# A helical minibinder for a Chromatiaceae putative restriction endonuclease domain

A helical aspartate stands out at the edge of this site, placing a negative charge beside a patch of leucines and valines. It belongs to the target, a putative restriction endonuclease domain-containing protein from Chromatiaceae.

Target sequence: MMPANQPSSVCDVDHVDQRVFLRDVGWDDYEALLSARGDDGGVRITYFNGELELMTPSVDHESLKKRLARLLETYAEIRNIELEGYGSWTLKEKAKQLGAEADECYLVGPVRPAPKVPDIAIEVIWTSGGVDKLAVYRGLGVPEVWFWEDGTLRVFVLQNETYLAATRSRALPELDPALIVRCMGEPTQTRAIRALRTALLGGTPAAPDSGR

Starting binder sequence: GRKEYRKRELERLIEEIDQIQAWLRANLNTSELDILLAQFEAVKLKMERFIKEDEESDDDDDEEAEEAAEERFRILLDEMEQIRRQLEEEKRKQ

This is the structural model for those sequences.
Amino acid sequence: MMPANQPSSVCDVDHVDQRVFLRDVGWDDYEALLSARGDDGGVRITYFNGELELMTPSVDHESLKKRLARLLETYAEIRNIELEGYGSWTLKEKAKQLGAEADECYLVGPVRPAPKVPDIAIEVIWTSGGVDKLAVYRGLGVPEVWFWEDGTLRVFVLQNETYLAATRSRALPELDPALIVRCMGEPTQTRAIRALRTALLGGTPAAPDSGR
Amino acid sequence: GRKEYRKRELERLIEEIDQIQAWLRANLNTSELDILLAQFEAVKLKMERFIKEDEESDDDDDEEAEEAAEERFRILLDEMEQIRRQLEEEKRKQ
């Protein structure tokens, strides 16, 4: 049983995200660093106009990421929605001096050849102090960014080069974010998935009111 | 001169970084060592870029340009020292 826990106060680096910031990093330096890290490195890299963040997610961060991803993928499977995940996708734009690697990335609908950005980028905020990822994703042109932080799910939709907080995803308009939040609160991932399936496939036994 | 001194010092540090990274790869078993490996790589890349830019500059007679180059050099030395201290702290935890 692995509920999300607060990091311990002593020598528990596995429960706190690790971050380092570097300045005066050129674009060619950033690209060389990505190449040197490779695909399997545990370090995620964010680049913003000469500033670079190196981050290794904690076990708790990764656990939340996996649960959220599996819930979203299960929703899509039940509702017969094509949802293709690209969690290791490095998004970058040299002309704008921006680069980021999201916790999860998705394309919604039929897979397009040579997509430039995902339809949805997902970020889990486990420990504070990170780069303002919303500003980076805005510059990269990602249509939606979802943040999971402190038991809440916030959805931002890009409109006229500005992110607006939204009560629902434009890409997945029938998904109720409150349902995802409730399922994320279950004690285990297996229970979270079962709760989601019950809500999407079952009826209420007490009063199947028209809900209208 | 000053450009040759800066180049020699940074090349020595780059060799030290290569040795440190070899050690880190052989002992990589925590997230702290992963991030240190990336930190050293990033600083090495900055040092290599600085050497190239410093050599290609023909501003030896420009005091403002030379002062800026010396300041960038000192910043690289400080960054190296900070990362080196983090490495020693991590070694003590083992």

That aspartate, Asp29, forms a salt bridge with Arg49 on the second helix of the 94-residue binder. All structures and outcomes here are computed, and none is measured. Substitutions are always in the binder, and each variant is built on the running best and compared with it.

## Variant 1: I35L/F40Y

Binder Ile35 lies against target Gln18, Arg19, Val20, Leu54 and Met55, while Phe40 has no steady partner. The variant scores far above the start and becomes the running best.

Leu35 keeps those contacts and adds target Thr56, and Tyr40 stays off the interface. Leucine, which branches farther from the backbone, may fit these strands better, though the two substitutions are not tested separately.

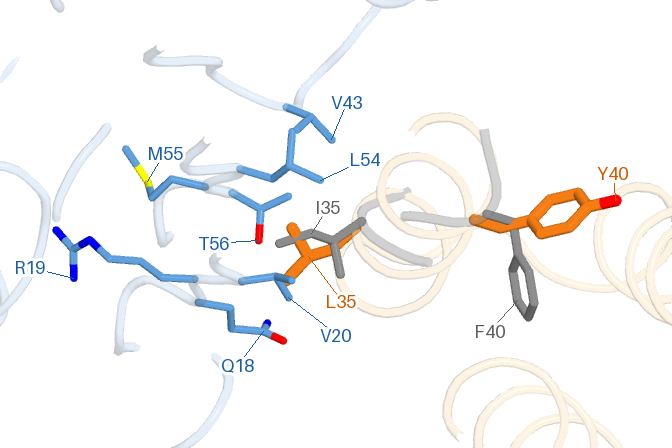
I35L/F40Y with target Gln18, Val20, Leu54 and Thr56; old side chains are gray, new ones orange and target residues blue. Only one of the repeated predictions is pictured each time, with dashes for its possible hydrogen bonds; the discussion ignores those that don't recur across predictions.

## Variant 2: E41W/K46Y

Binder Glu41 touches target Leu33. Lys46 hydrogen-bonds to the backbone of target Arg23 and rests against Asp24 and Val25. This pair ranks far lower.

The binder shifts, with Trp41 meeting target Ala36, Arg37 and Val43, and Tyr46 meeting target Leu22. The lysine's hydrogen bond and several Leu35 contacts disappear, suggesting that the rings displace the helix.

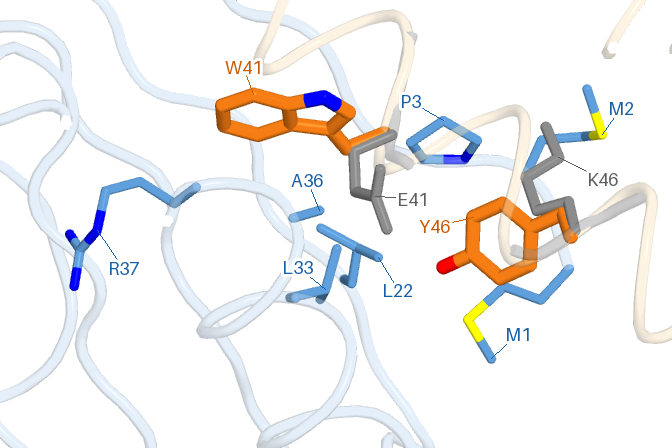
E41W/K46Y near target Leu22, Leu33, Ala36 and Arg37, with the old binder laid onto the new pose.

## Variant 3: L35Q/A38K/E41D/K46Y

Binder Leu35 covers the target's strands, Ala38 touches target Val43, Glu41 meets target Leu33, and Lys46 bonds to the target backbone. The result is expected to be a far weaker binder.

No reliable pose emerges. Placing polar groups against hydrophobic surface is one plausible cost, and losing the lysine is another.

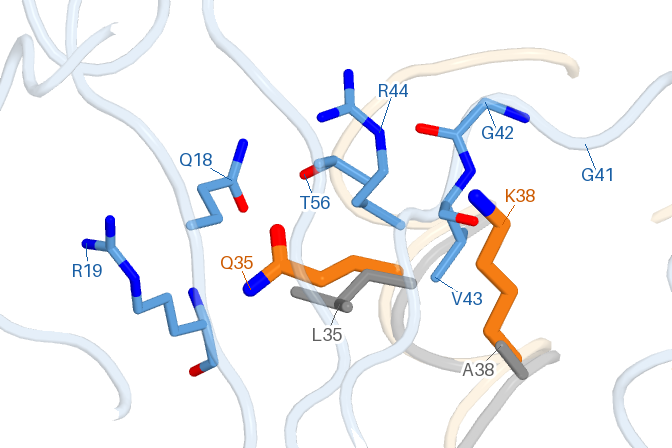
L35Q/A38K laid onto the earlier pose, near target Gln18, Val43 and Thr56.

## Variant 4: A38L/D60E

Binder Ala38 touches target Val43, while Asp60 sits in a binder loop without steady contact. The variant ranks about level and is not kept.

Leu38 additionally reaches target Leu33, Arg37 and Leu54, but binder Leu35 loses target Thr56. There appears to be room for leucine, although the added contacts bring no net gain.

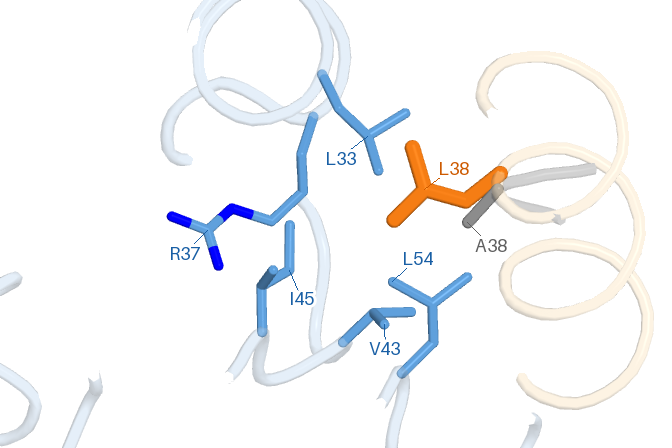
A38L among target Leu33, Arg37, Val43 and Leu54.

## Variant 5: E32K/E41Q

Binder Glu32 sits near the like charge of target Asp14, and Glu41 leans on target Leu33. The variant scores about the same, so the running best stays.

Lys32 only grazes target Gln18, and Gln41 keeps the Leu33 contact. The repulsion seems to matter little, and position 41 apparently needs no charge.

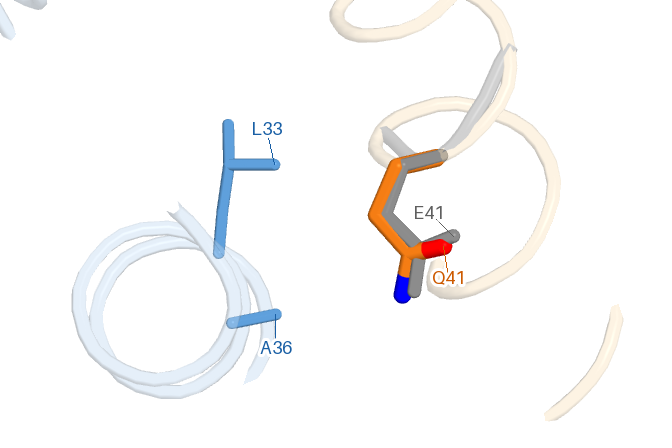
E41Q beside target Leu33 and Ala36.

## Variant 6: D34S/L35I/A42V/R49Q

Binder Asp34 brushes target Val43, Leu35 lies on the strands, and Ala42 touches target Leu33. Arg49 holds target Asp29 and the Asp24 backbone. Together the substitutions score far below the running best.

The binder cannot be placed with confidence. Glutamine cannot replace the salt bridge, a likely cost, but the other changes may contribute.

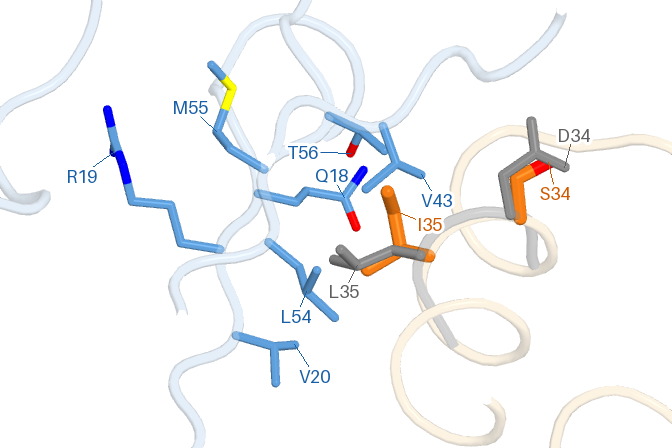
D34S/L35I laid onto the earlier pose, near target Val20, Val43 and Leu54.

## Variant 7: E32G/D34E/A38L/I83A

Binder Glu32 is near target Asp14, and Ile83 has no steady partner. Ala38 touches target Val43, which Asp34 only brushes. This variant ranks higher, and all four substitutions carry forward.

Glu34 meets target Gly41 and Val43 and hydrogen-bonds to the Gly42 backbone, while Leu38 contacts target Ala36, Arg37 and Val43. Gly32 and Ala83 make little or no contact. The binder's third helix also engages, with Arg72, Ile75 and Glu79 reaching target Asp24, Arg23 and Leu22, respectively. The broader interface may explain the gain, but no single substitution can take the credit.

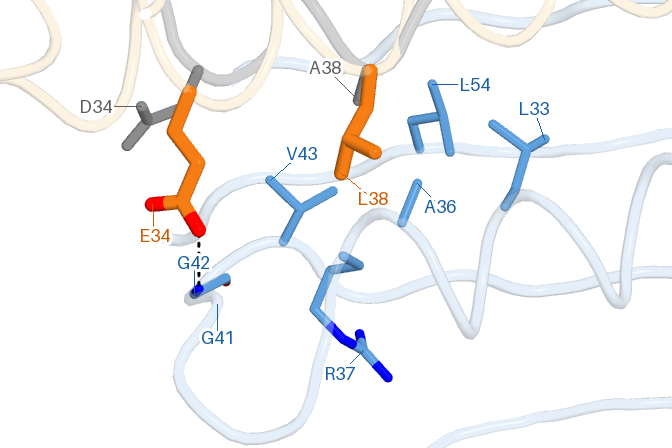
D34E/A38L with target Ala36, Arg37, Gly41, Gly42 and Val43.

## Variant 8: S31H/L35I/L45P/R72Y

Binder Ser31 and Leu35 lie on the target's strands, Leu45 rests on target Asp29, Ala32 and Leu33, and Arg72 pairs with target Asp24. A much weaker binder is expected.

Its placement is uncertain. Proline probably disrupts the main interface helix, and tyrosine cannot keep the salt bridge.

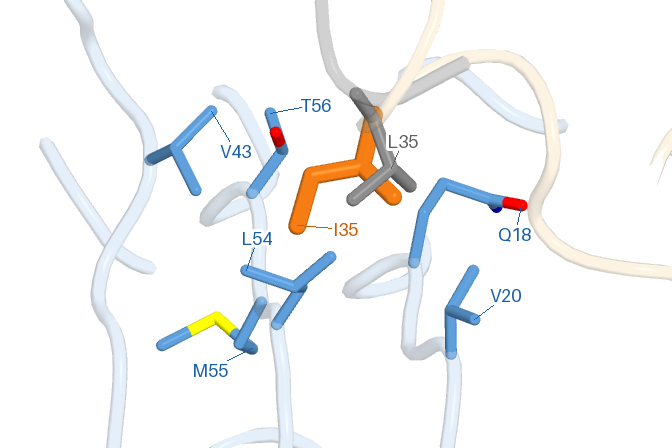
L35I with target Gln18, Val20, Leu54 and Thr56.

## Variant 9: S31H/L35Y/K46Y/K93Y

Binder Ser31 and Leu35 share target Thr56, Lys46 bonds to target Arg23, and Lys93 touches target Val13. The combination ranks far lower.

In a shifted pose, Tyr35 hydrogen-bonds to target Gln18 but leaves Val43, Leu54 and Thr56. His31 has no steady partner, Tyr93 meets target Cys11, and positions 46 and 49 lose their bonds to the target backbone. The new hydrogen bond apparently cannot offset these losses.

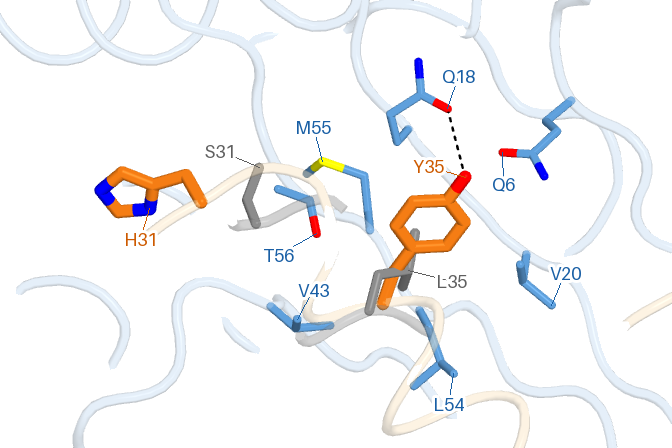
S31H/L35Y with target Gln18, Val20, Leu54 and Thr56.

## Variant 10: E34H/R49M

Binder Glu34 bonds to the backbone of target Gly42, and Arg49 engages target Asp24 and Asp29. With both replaced, the design scores far below the running best.

His34 touches target Asp40 instead, Met49 has no lasting contact, and binder Arg72 loses its salt bridge. Removing polar anchors at both ends of the site probably loosens the helix.

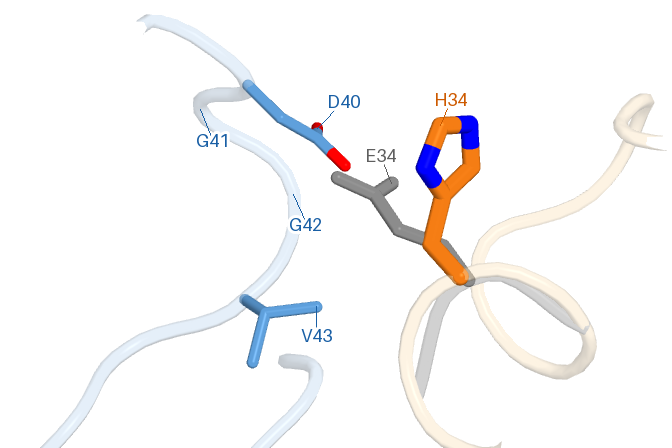
E34H beside target Asp40, Gly41, Gly42 and Val43.

## Variant 11: Q39L/E41D

Binder Gln39 rests on target Val20, and Glu41 on target Leu33. The variant is expected to be a far weaker binder.

There is no dependable pose to explain this. Aspartate is shorter than glutamate and less suited to helices, so it may support the Leu33 contact poorly.

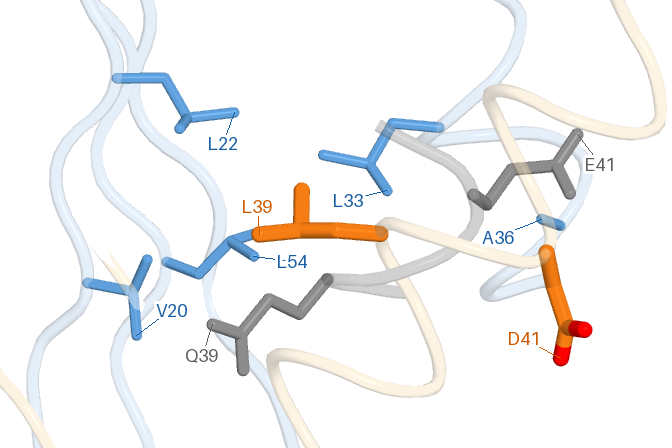
Q39L/E41D with target Val20, Leu22 and Leu33.

## Variant 12: Q39N/E41R

The same binder residues, facing target Val20 and Leu33, become asparagine and arginine. This design ranks lower.

Both contacts survive and Arg41 adds target Ala36, but binder Ser31 and Leu35 lose target Thr56, and Ile75 loses target Arg23. The changed side-chain lengths may unsettle packing farther away.

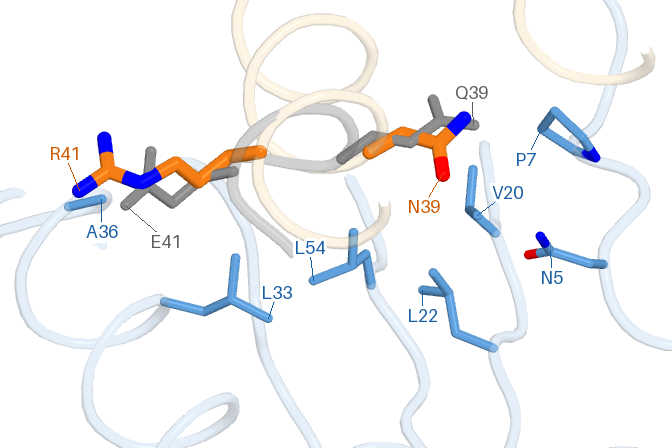
Q39N/E41R with target Val20, Leu33 and Ala36.

## Variant 13: E34D/L35F/Q39L/E79D

Binder Glu34 and Glu79 bond to the target backbone at Gly42 and Arg23, respectively, while Leu35 and Gln39 share target Val20. The ranking is essentially unchanged, and the variant is not kept.

Both shorter aspartates lose those bonds. Phe35 spreads across the strands, and Leu39 adds target Leu22 and Leu54, so hydrophobic packing may compensate. Tolerance of Q39L here points toward E41D as the problem in variant 11.

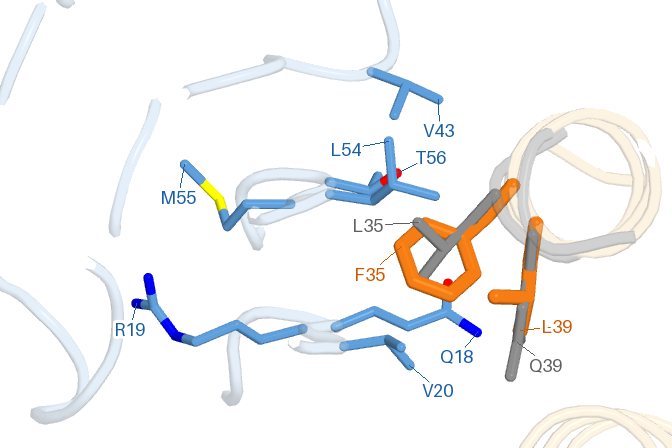
L35F/Q39L with target Arg19, Val20, Leu54 and Met55.

## Variant 14: G32Q/L38I/E41D/E79K

Binder Gly32 skims target Gln18, Leu38 and Glu41 lie against the target helix, and Glu79 contacts target Leu22 and Arg23. This set scores far below the running best.

As with the earlier E41D variants, no convincing pose appears. That strengthens the suspicion of aspartate without isolating it.

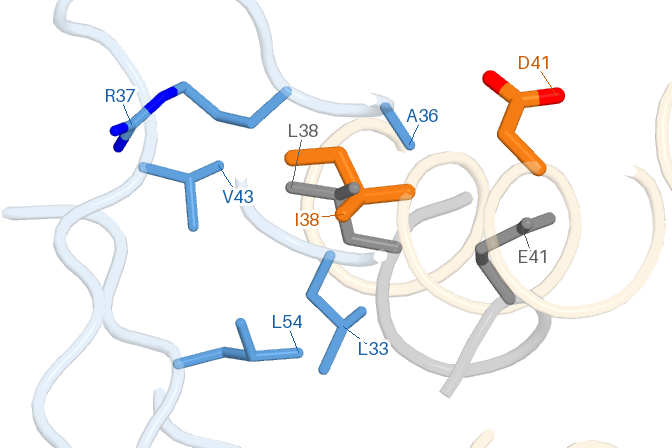
L38I/E41D with target Leu33, Ala36, Arg37 and Val43.

## Variant 15: S31Y/L35N/L38Q/R49Y

Binder Ser31 touches target Thr56, Leu35 and Leu38 share target Val43, and Arg49 pairs with target Asp29. The prediction is for a much weaker binder.

The pose is unresolved. Making both leucines polar while removing the salt bridge likely strips away too much of the interface.

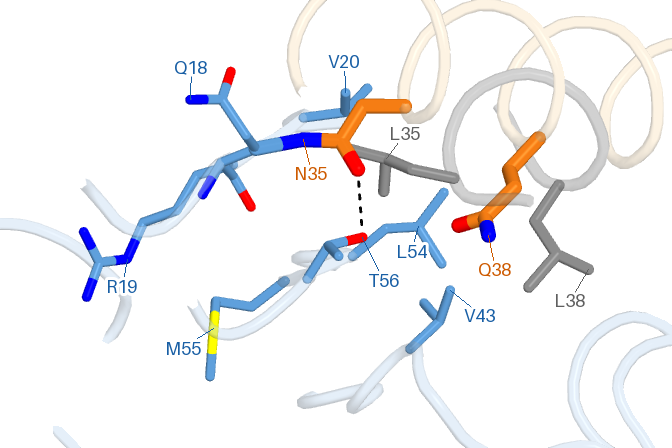
L35N/L38Q laid onto the earlier pose, near target Val20, Val43 and Leu54.

## Variant 16: E41W/K46R/Q86S/K93L

Binder Glu41 touches target Leu33, Lys46 bonds to target Arg23, Gln86 grazes target Gln18, and Lys93 meets target Val13. The variant ranks much lower.

Trp41 spreads over target Ala32, Leu33 and Ala36, while Arg46 keeps the backbone bond and reaches target Asp29. Leu93 retains its partner and Ser86 has none. Binder Leu45 loses target Leu33 and Arg49 loses its backbone bond, so the larger residues may be crowding their neighbors.

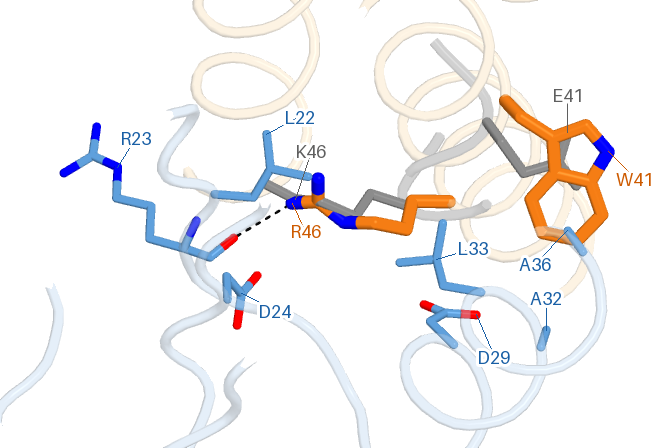
E41W/K46R with target Arg23, Asp24, Asp29 and Leu33.

## Variant 17: E34D/L35W/K46N/E90D

Binder Glu34 and Lys46 bond to the target backbone, Leu35 covers the strands, and Glu90 skims target Gln18. These substitutions score far below the running best.

Asp34 loses contact, Trp35 misses target Leu54 and Thr56, and Asp90 changes little. Asn46 keeps its bond but leaves target Asp24 and Val25. Since variant 13 tolerates E34D, an oversized Trp35 or a short Asn46 is the likelier cause.

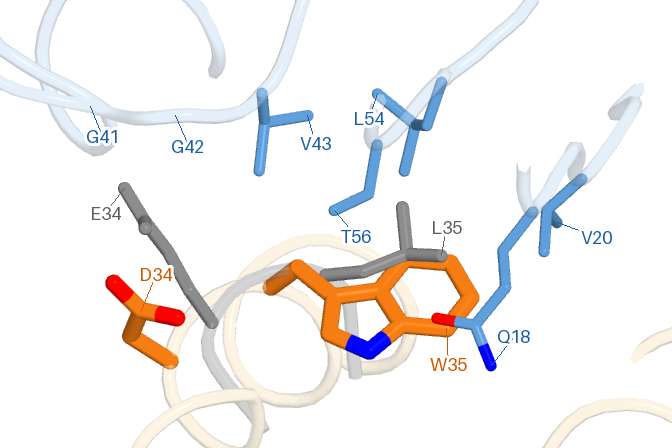
E34D/L35W with target Val20, Gly42, Val43 and Leu54.

## Overall best: E32G/D34E/I35L/A38L/F40Y/I83A

Variant 7 is the overall best, ranking far higher than the start with a confidently predicted interface.

Final sequence: GRKEYRKRELERLIEEIDQIQAWLRANLNTSGLELLLLQYEAVKLKMERFIKEDEESDDDDDEEAEEAAEERFRILLDEMEQARRQLEEEKRKQ

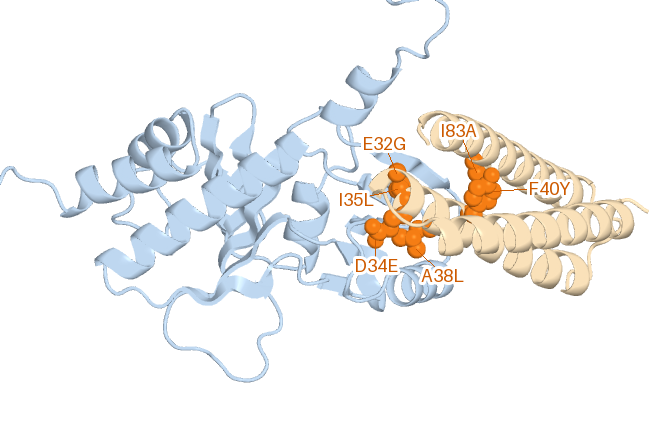
The whole final complex, with the target pale blue, the binder pale orange and side chains that differ from the start as orange spheres.

## What this target wants from a binder

The predictions favor a helix with a hydrophobic center and polar anchors at both ends. Leucine at binder position 35 covers target Val20, Val43 and Leu54, and phenylalanine is tolerated there in one combination. Binder Leu38, Ala42 and Leu45 line the target helix, with glutamate or glutamine at 41 beside target Leu33.

At one end, binder Lys46 and Arg49 bond to the backbone of target Arg23 and Asp24, and Arg49 pairs with target Asp29. Every variant replacing either ranks far lower. At the other end, binder Glu34 reaches target Gly42, though that bond appears more dispensable. The binder's third helix adds support through Arg72, Ile75 and Glu79.

The predictions disfavor variants carrying isoleucine, polar amides, tyrosine or tryptophan at 35; lysine or glutamine at 38; aspartate, tryptophan or, less severely, arginine at 41; and proline at 45. Because these substitutions come in combinations, each is a risk to avoid rather than a demonstrated cause.